# Designing a minibinder for an Rrf2 family regulator

The target is an Rrf2 family transcriptional regulator from an Actinomycetota bacterium.

Target sequence: MERLSGMWGTSKSRWAVHLTRQSDYGVRAVLHLANLTYGDVVQTREIAAQESIPAKYLPSIIRTLARAGLIRTMRGNQGGVTLARPPEEINLREVIEAIEGPIVLVQCMKGPSQCAHEDDCTFLPVCEDIQGMMVSQLESTTFADLASGVDVKTRDAVKSASPGRKRSPRTVGRGGGSQLGPVT

Starting binder: GQEEVLAELDALAAGLSPAARRVYEGFRDQFRENTKKYSPEQRRIMNELFRETMLPFLRLYRSLSQ

This is the structural model for those sequences.
């Protein structure tokens, strides 16, 4: 494994798409939105809590996804995030590349000078095949596909969200505090 | 060999959602087909490279299935 990386003088860090934790969190965030009714707006904090994404990472990921045109952000009391396009129009490659940059398996695939310098240029077609398979599969995988097992929680949330889903829960905590306030 | 690599990856894929497992299985099946056109020496490298390429994706897909 490590010997293969070092053999070609490529970056020691990666053999595949650079899938950091930011990619994981970004894909989870988009999938969360894809599991909702299209057009639903949710708060960034709610996504972080429900998807177990550390709150300190999600804001920058949201900005990155918004710049790529994959989600939209809205300000104000009714603000939050929503998908910018239907989930069947968003593929996995788009989200990963927005976060990690262009998909390049190994640096030796960038130029003939890498292959012309190496005695074993016979492996470049193998690397190109693997990269091609990876890119093709990411492009063909939409967030509608990933959400194809949409569970009843999305449907139940719509049914139970009839009235008062906004601020009603918060009155409970403040109500207790106002009890103390008035008593003086 | 290839059989060992694919057995390892298949075991990691067993915990995925049905949708994510189908994506992995598409990769695996295409990889098996594509290896047939290469020499035994190229296939050894191809097996190792496929493993290193797929491990990050399987970790991603597993986290989505949690």
């Amino acid at each position: 494994m490590e010997r293969l990386s070092g053999m070609w003088g490529t970056s020691k860090s990666r053999w595949a798409v650079h899938l950091t934790r930011q990619s994981d969190y970004g894909v989870r965030a988009v999938l969360h939105l894809a599991n909702l009714t299209y057009g639903d707006v949710v708060q960034t904090r709610e996504i972080a809590a429900q998807e177990s994404i550390p709150a300190k990472y999600l804001p920058s990921i949201i900005r990155t996804l918004a710049r790529a045109g994959l989600i939209r952000t809205m300000r104000g009391n009714q603000g939050g995030v929503t998908l910018a396009r239907p989930p069947e129009e968003i593929n996995l490659r788009e989200v990963i590349e927005a976060i990690e940059g262009p998909i390049v398996l190994v640096q030796c695939m960038k130029g003939p000078s890498q292959c012309a310098h190496e005695d074993d240029c016979t492996f470049l077609p193998v690397c190109e095949d693997i990269q091609g398979m990876m890119v093709s599969q990411l492009e063909s995988t939409t967030f509608a596909d990933l959400a194809s097992g949409v569970d009843v929680k999305t449907r139940d949330a719509v049914k139970s969200a009839s009235p008062g889903r906004k601020r009603s829960p918060r009155t409970v905590g403040r109500g207790g505090g106002s009890q103390l306030g008035p008593v003086t | 060999g290839q059989e060992e690599v694919l057995a390892e990856l298949d075991a990691l894929a067993a915990g995925l959602s049905p949708a994510a497992r189908r994506v992995y299985e598409g990769f695996r099946d295409q990889f098996r087909e594509n290896t047939k056109k290469y020499s035994p020496e190229q296939r050894r490298i191809m097996n190792e490279l496929f493993r290193e390429t797929m491990l990050p994706f399987l970790r991603l897909y597993r986290s989505l299935s949690q």

All structures and changes in binding described here are computed, not measured.

## The face along the target's Ile130 and Met133

What is the predicted verdict on tyrosine in place of the binder's Phe31 and tryptophan in place of Asn34: help, hindrance or neither?

Result: A large hindrance. Trp34 reaches the target's Asp129, Ile130 and Met133, but Tyr31 loses the hold phenylalanine had on Ile130. Binder Gln42 also loses its hydrogen bond to the backbone of target Thr122, so the added bulk may unsettle the fit.

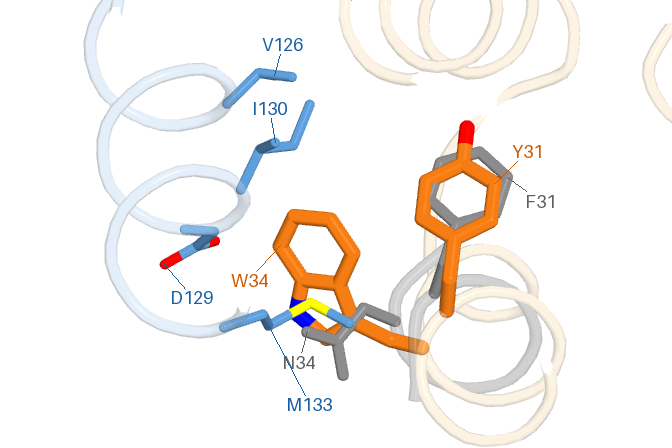
Trp34 and Tyr31 near target Asp129, Ile130 and Met133, with old side chains gray, new ones orange and target residues blue. In every panel, a dashed line is a polar contact in that particular model; the discussion ignores those that don't recur across predictions.

With lysine in place of Gln42, aspartate in place of Glu48, tyrosine in place of Leu49 and valine in place of Leu64, does modelled binding improve or regress?

Result: It regresses sharply. The binder shifts, and Lys42 gives up glutamine's backbone hydrogen bond and packing. Tyr49 loses target Cys127, Asp48 only grazes target Leu4, and the shorter Val64 keeps just target Leu31. Any of these could contribute.

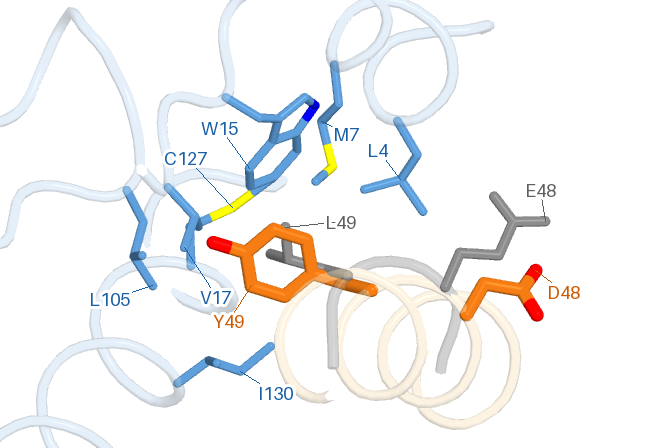
Tyr49 and Asp48 near target Leu4, Trp15, Leu105 and Ile130.

Is predicted binding stronger or weaker with methionine in place of Phe27 and leucine in place of Phe57?

Result: Stronger, and this variant becomes the incumbent. Met27 keeps the target's Met134 and Gln137 but releases Met133, while Leu57 only brushes residues that phenylalanine rested against. Slimmer side chains may seat the helices more easily, though the contacts alone don't explain the gain.

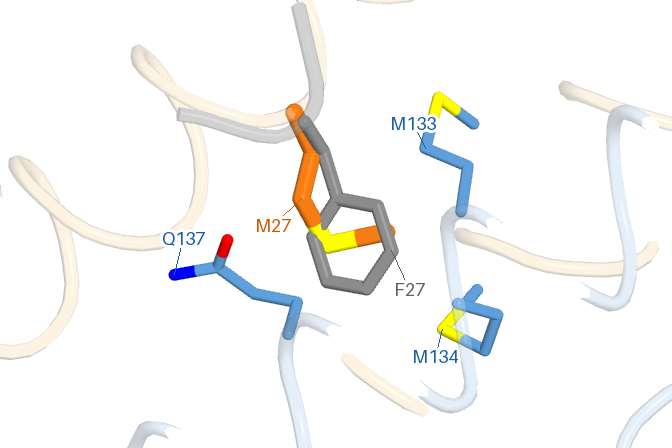
Methionine in place of Phe27, beside target Met133, Met134 and Gln137.

## The connecting loop and the far end of helix 3

Briefly, what is expected from leucine in place of Ala19, tryptophan in place of Tyr38, tyrosine in place of Glu48 and glycine in place of Leu64?

Result: Binding is badly impaired, with no reliable placement of the binder. In the incumbent, Tyr38 in the loop lies against the target's Pro125 and Val126 and hydrogen bonds to Asp129. Tryptophan lacks that hydroxyl, and glycine strips away the side chain covering target Val27, Leu31 and Leu146. Both are plausible culprits.

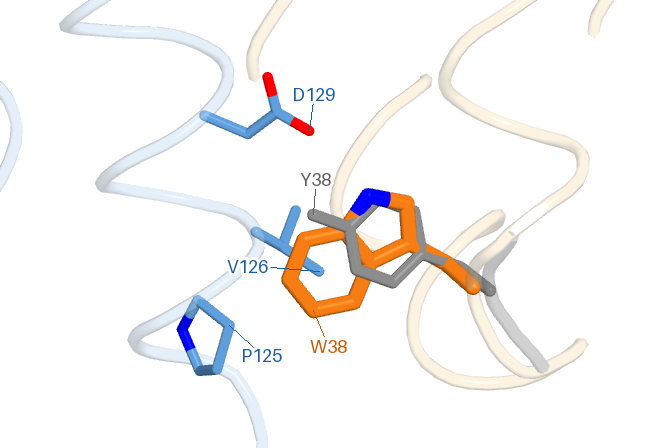
Trp38, overlaid on the earlier pose, near target Pro125, Val126 and Asp129.

Do leucine in place of Met46 and isoleucine in place of Leu64 help or hinder modelled binding?

Result: They hinder it greatly. Leu46 trades the target's Ile130 for Phe123, and nearby Gln42 loses its backbone hydrogen bond. Ile64 lets go of target Leu31. Methionine's flexible, unbranched chain may fit between target Val126 and Ile130 better than leucine does.

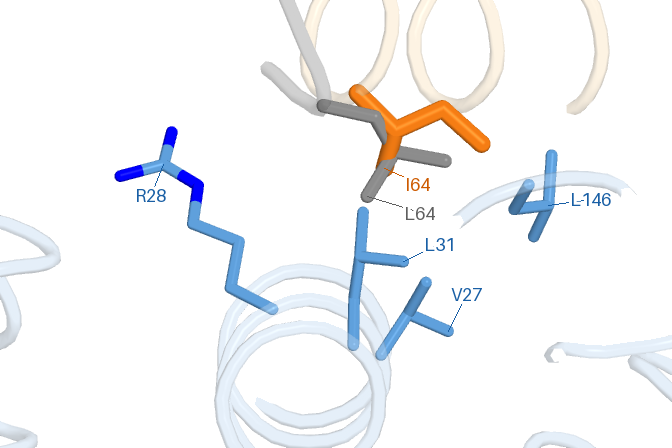
Isoleucine in place of Leu64, near target Val27, Leu31 and Leu146.

Is a variant with valine in place of Ala19, threonine in place of Gln30, phenylalanine in place of Tyr38 and asparagine in place of Leu64 a predicted improvement or regression?

Result: A severe regression, again without a dependable pose. Phenylalanine cannot make tyrosine's hydrogen bond to target Asp129, and asparagine brings a polar amide to the greasy patch around target Val27. The substitutions at 19 and 30, which faced target Gly149 and Met133, may share the blame.

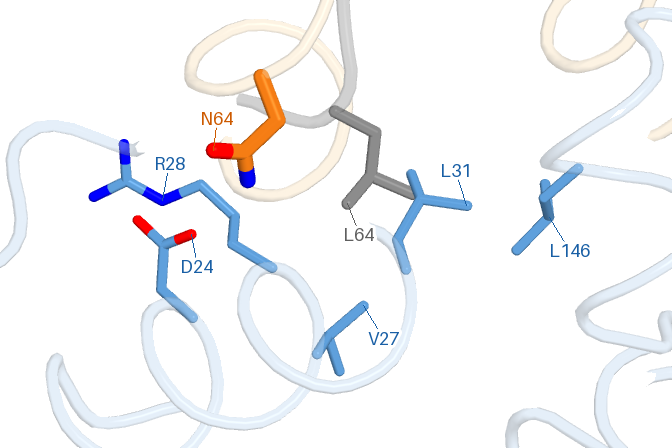
Asn64, overlaid on the earlier pose, near target Val27, Leu31 and Leu146.

Stronger or weaker: how is binding expected to change with valine in place of both Met27 and Leu60?

Result: Weaker. Val27 no longer reaches the target's Met134, Val60 falls short of its Leu19 and Asp24, and binder Ser63 loses a hydrogen bond to that aspartate. Valine looks too short for at least one of these sites.

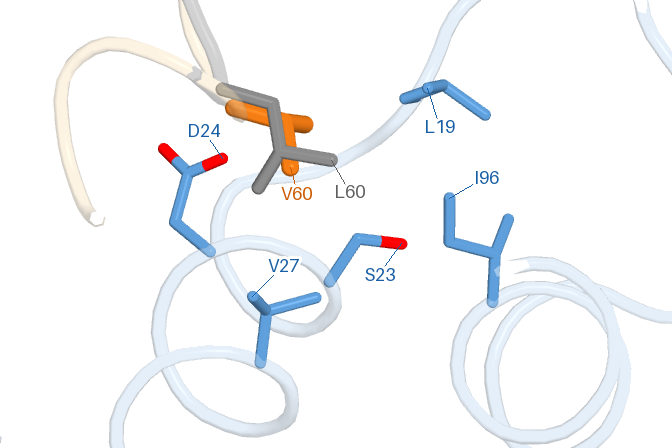
Valine in place of Leu60, near target Leu19, Asp24 and Val27.

## Helix 3 beside the target's N-terminus and Phe123

What do aspartate in place of Ser17, threonine in place of Val23, phenylalanine in place of Ile45 and isoleucine in place of Leu64 do to predicted binding?

Result: They improve it, and all are carried forward. Ile45 touched only the target's Phe123, whereas Phe45 also meets Leu4, Met7, Trp8, Val126 and Cys127. Filling this hydrophobic pocket is the likeliest benefit, though it is not tested alone. Asp17 grazes target Gly149, Thr23 stays on target Gln137, and Ile64 keeps leucine's contacts, suggesting that Leu46 was the earlier problem.

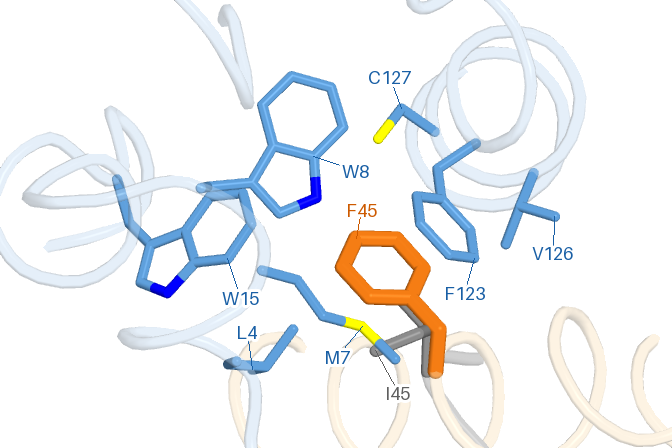
Phenylalanine in place of Ile45, among target Trp8, Phe123, Val126 and Cys127.

What is the computed verdict on leucine in place of Glu48 and lysine in place of Glu52?

Result: Neither help nor hindrance, so the incumbent stays. Leu48 has only glancing contact with target Leu4 and Trp8. Lys52 exchanges a hydrogen bond to target Trp15 for packing against Trp8 and Trp15. This edge seems tolerant even of a charge reversal.

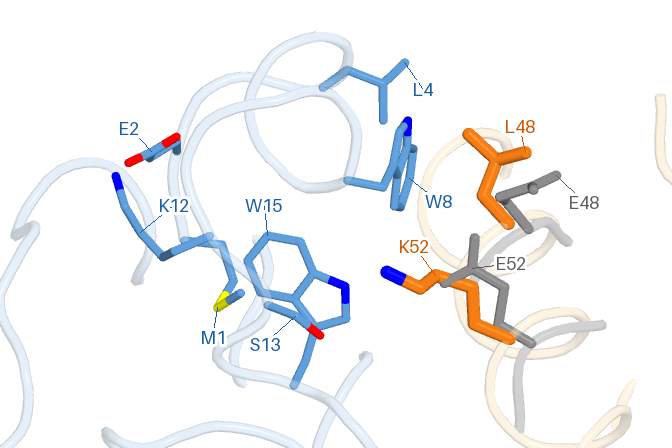
Lys52 and Leu48 near target Leu4, Trp8 and Trp15.

Do threonine in place of Lys37 and arginine in place of Leu49 make a modelled improvement or a regression?

Result: A steep regression. Threonine forfeits the salt bridge to target Asp129. Leu49 nestled among the target's Trp15, Leu105, Cys127 and Ile130, but arginine finds no stable contact, probably because its charge is unwelcome there.

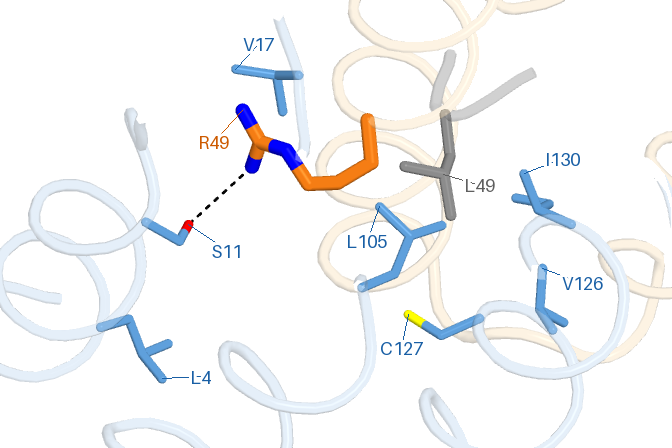
Arginine in place of Leu49, near target Leu105, Cys127 and Ile130.

With glutamine in place of Glu41 and glutamate in place of Gln66, is predicted binding stronger or weaker?

Result: About equal, and neither is kept. Gln41 leans on target Phe123 as glutamate did, so charge seems unimportant here. Residue 66, at the binder's tip, stays clear of the target either way.

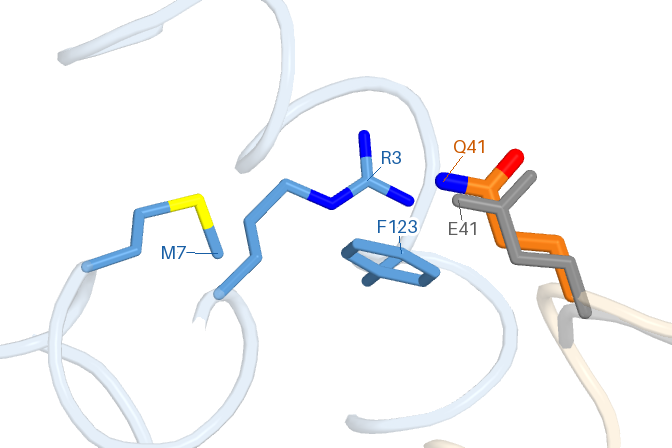
Glutamine in place of Glu41, beside target Phe123.

## Around the target's Val126 and Trp15

In short, how do lysine in place of Met46 and valine in place of Ser63 affect expected binding?

Result: They impair it severely. Lys46 loses target Ile130, and Val63 cannot hydrogen bond to target Asp24. The binder moves, breaking Lys37's salt bridge and Tyr38's grip on target Pro125. Both replacements for Met46 have lost Ile130, which hints that this contact matters.

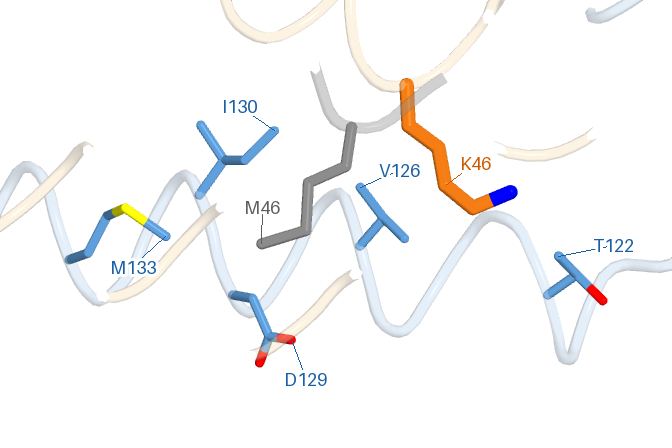
Lysine in place of Met46, near target Val126 and Ile130.

Are alanine in place of Tyr38 and phenylalanine in place of Gln42 a predicted help or hindrance?

Result: A major hindrance, with no trustworthy pose. In the incumbent, Tyr38 hydrogen bonds to the target's Asp129 and the backbone of Pro125, and Gln42 to the backbone of Thr122. Neither new side chain can do this, which probably leaves this end of the binder unanchored.

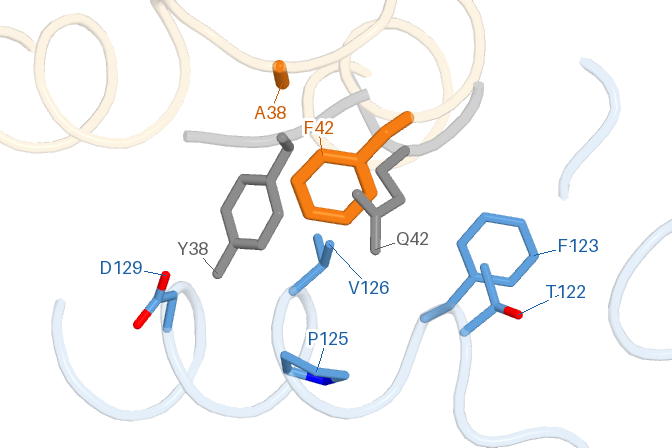
Phe42 and Ala38, overlaid on the earlier pose, near target Thr122, Pro125 and Asp129.

Does modelled binding improve or regress with lysine in place of Arg22 and asparagine in place of Tyr38?

Result: It regresses badly. Residue 22 has no lasting target contact in either form, which points to position 38. Asparagine still touches target Val126 but makes neither of tyrosine's hydrogen bonds, and binder Gln42 and Phe45 slip off that valine. Polarity without tyrosine's reach appears insufficient.

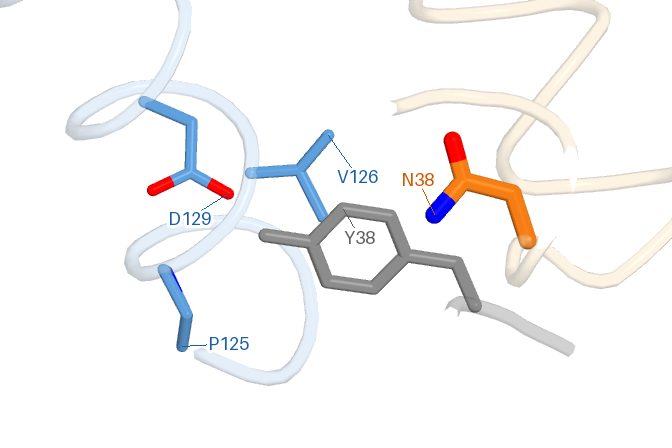
Asparagine in place of Tyr38, near target Pro125, Val126 and Asp129.

Is binding computed to be stronger or weaker with isoleucine in place of Glu41 and phenylalanine in place of Glu52?

Result: Neither, so the incumbent stands. Ile41 retains target Phe123, while Phe52 gives up the hydrogen bond to target Trp15 and rests on Met1 and Leu4. Extra hydrophobicity on this rim brings no apparent gain.

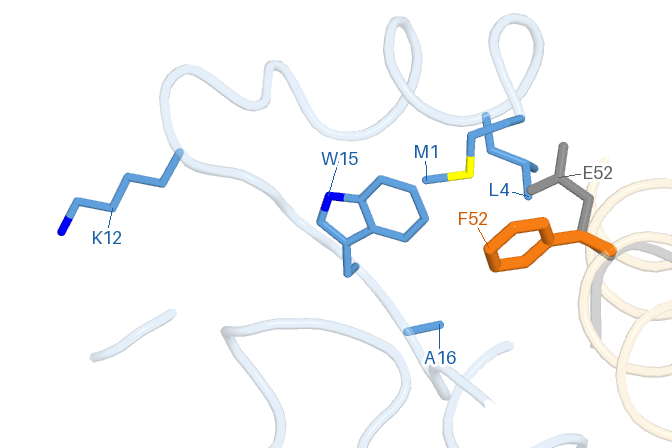
Phenylalanine in place of Glu52, near target Met1, Leu4 and Trp15.

## Helix 2 and the binder's C-terminal end

What is the predicted effect of leucine in place of Ala20 and phenylalanine in place of Tyr61?

Result: Improved binding, and a new incumbent. Leu20 reaches target Leu146, which alanine did not. Phe61 keeps target Leu92 and adds Leu138, perhaps settling better among leucines without a hydroxyl. Binder Ser63 also gains a hydrogen bond to target Arg28, though Ile64 releases Leu146. Either substitution could be responsible.

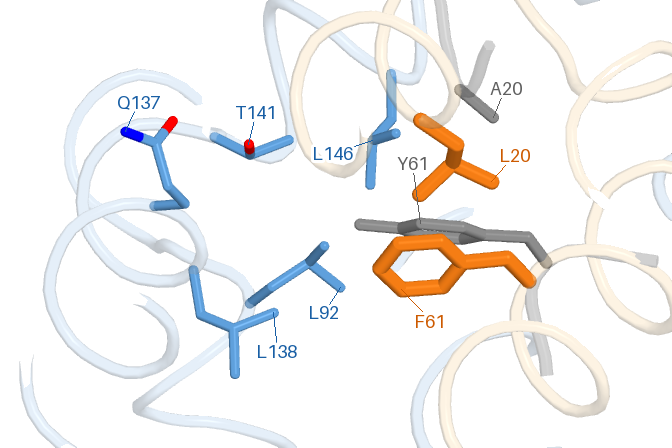
Phe61 and Leu20 near target Leu92, Leu138 and Leu146.

What is the modelled verdict on leucine in place of both Met27 and Phe31, alanine in place of Lys37 and phenylalanine in place of Glu48?

Result: A hindrance. Ala37 drops the salt bridge to target Asp129, Leu31 only skims target Met133, and Leu27 trades target Leu138 for Met133. Phe48, like the glutamate, has no settled contact to offer in return.

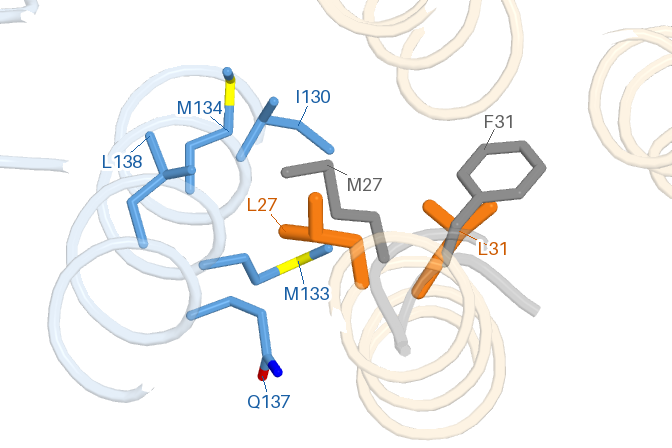
Leu27 and Leu31 near target Met133, Met134 and Leu138.

Are glutamine in place of Ser63 and tyrosine in place of Ile64 a predicted improvement or regression?

Result: A large regression. Serine's hydrogen bonds to target Asp24 and Arg28 vanish, presumably because glutamine is too long for that geometry. Tyr64 still touches target Val27, but its ring gains nothing more.

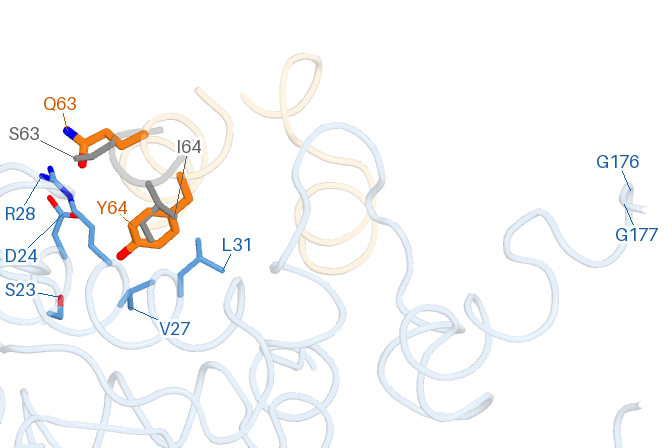
Tyr64 and Gln63 near target Asp24, Val27 and Arg28.

## The interface as a whole

The best design is the variant that introduced Leu20 and Phe61, and it also carries Asp17, Thr23, Met27, Phe45, Leu57 and Ile64. Its interface is modelled with confidence, and it is predicted to bind far better than the starting design.

Final binder: GQEEVLAELDALAAGLDPALRRTYEGMRDQFRENTKKYSPEQRRFMNELFRETMLPLLRLFRSISQ

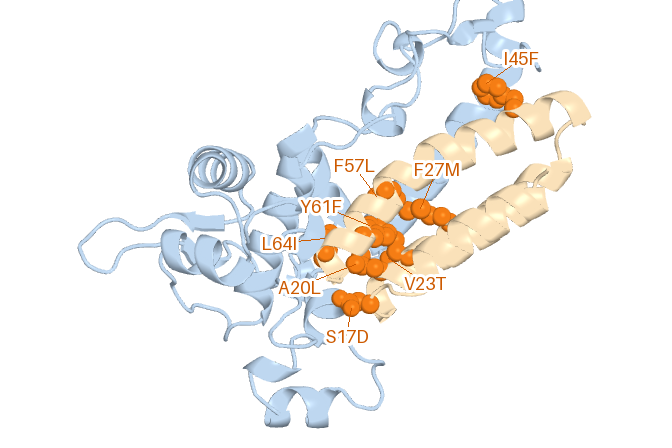
The final complex, with the target pale blue, the binder pale orange and side chains that differ from the start as orange spheres.

The predictions favor a hydrophobic stripe with polar anchors at both ends, although the substitutions came in groups and individual roles are inferred. At one end, the binder's Tyr38, Lys37 and Gln42 hold the target's Asp129 and the backbone of Pro125 and Thr122. At the other, a small Ser63 bonds to target Asp24 and Arg28.

Between them, the models favor an aromatic ring at 45 against target Trp8 and Phe123, and methionine at 46 and leucine at 49 against target Ile130. They also favor Met27 and Phe31 along target Met134 and Met133, and nonpolar side chains at 20, 57, 60, 61 and 64 over the target's leucine-rich surface and Val27. Binder positions 41, 48, 52 and 66 look tolerant but unrewarding.

The changes to avoid, by these predictions, are replacing the polar anchors, putting charge at 46 or 49, crowding 31 and 34, and shortening 27 and 60 to valine.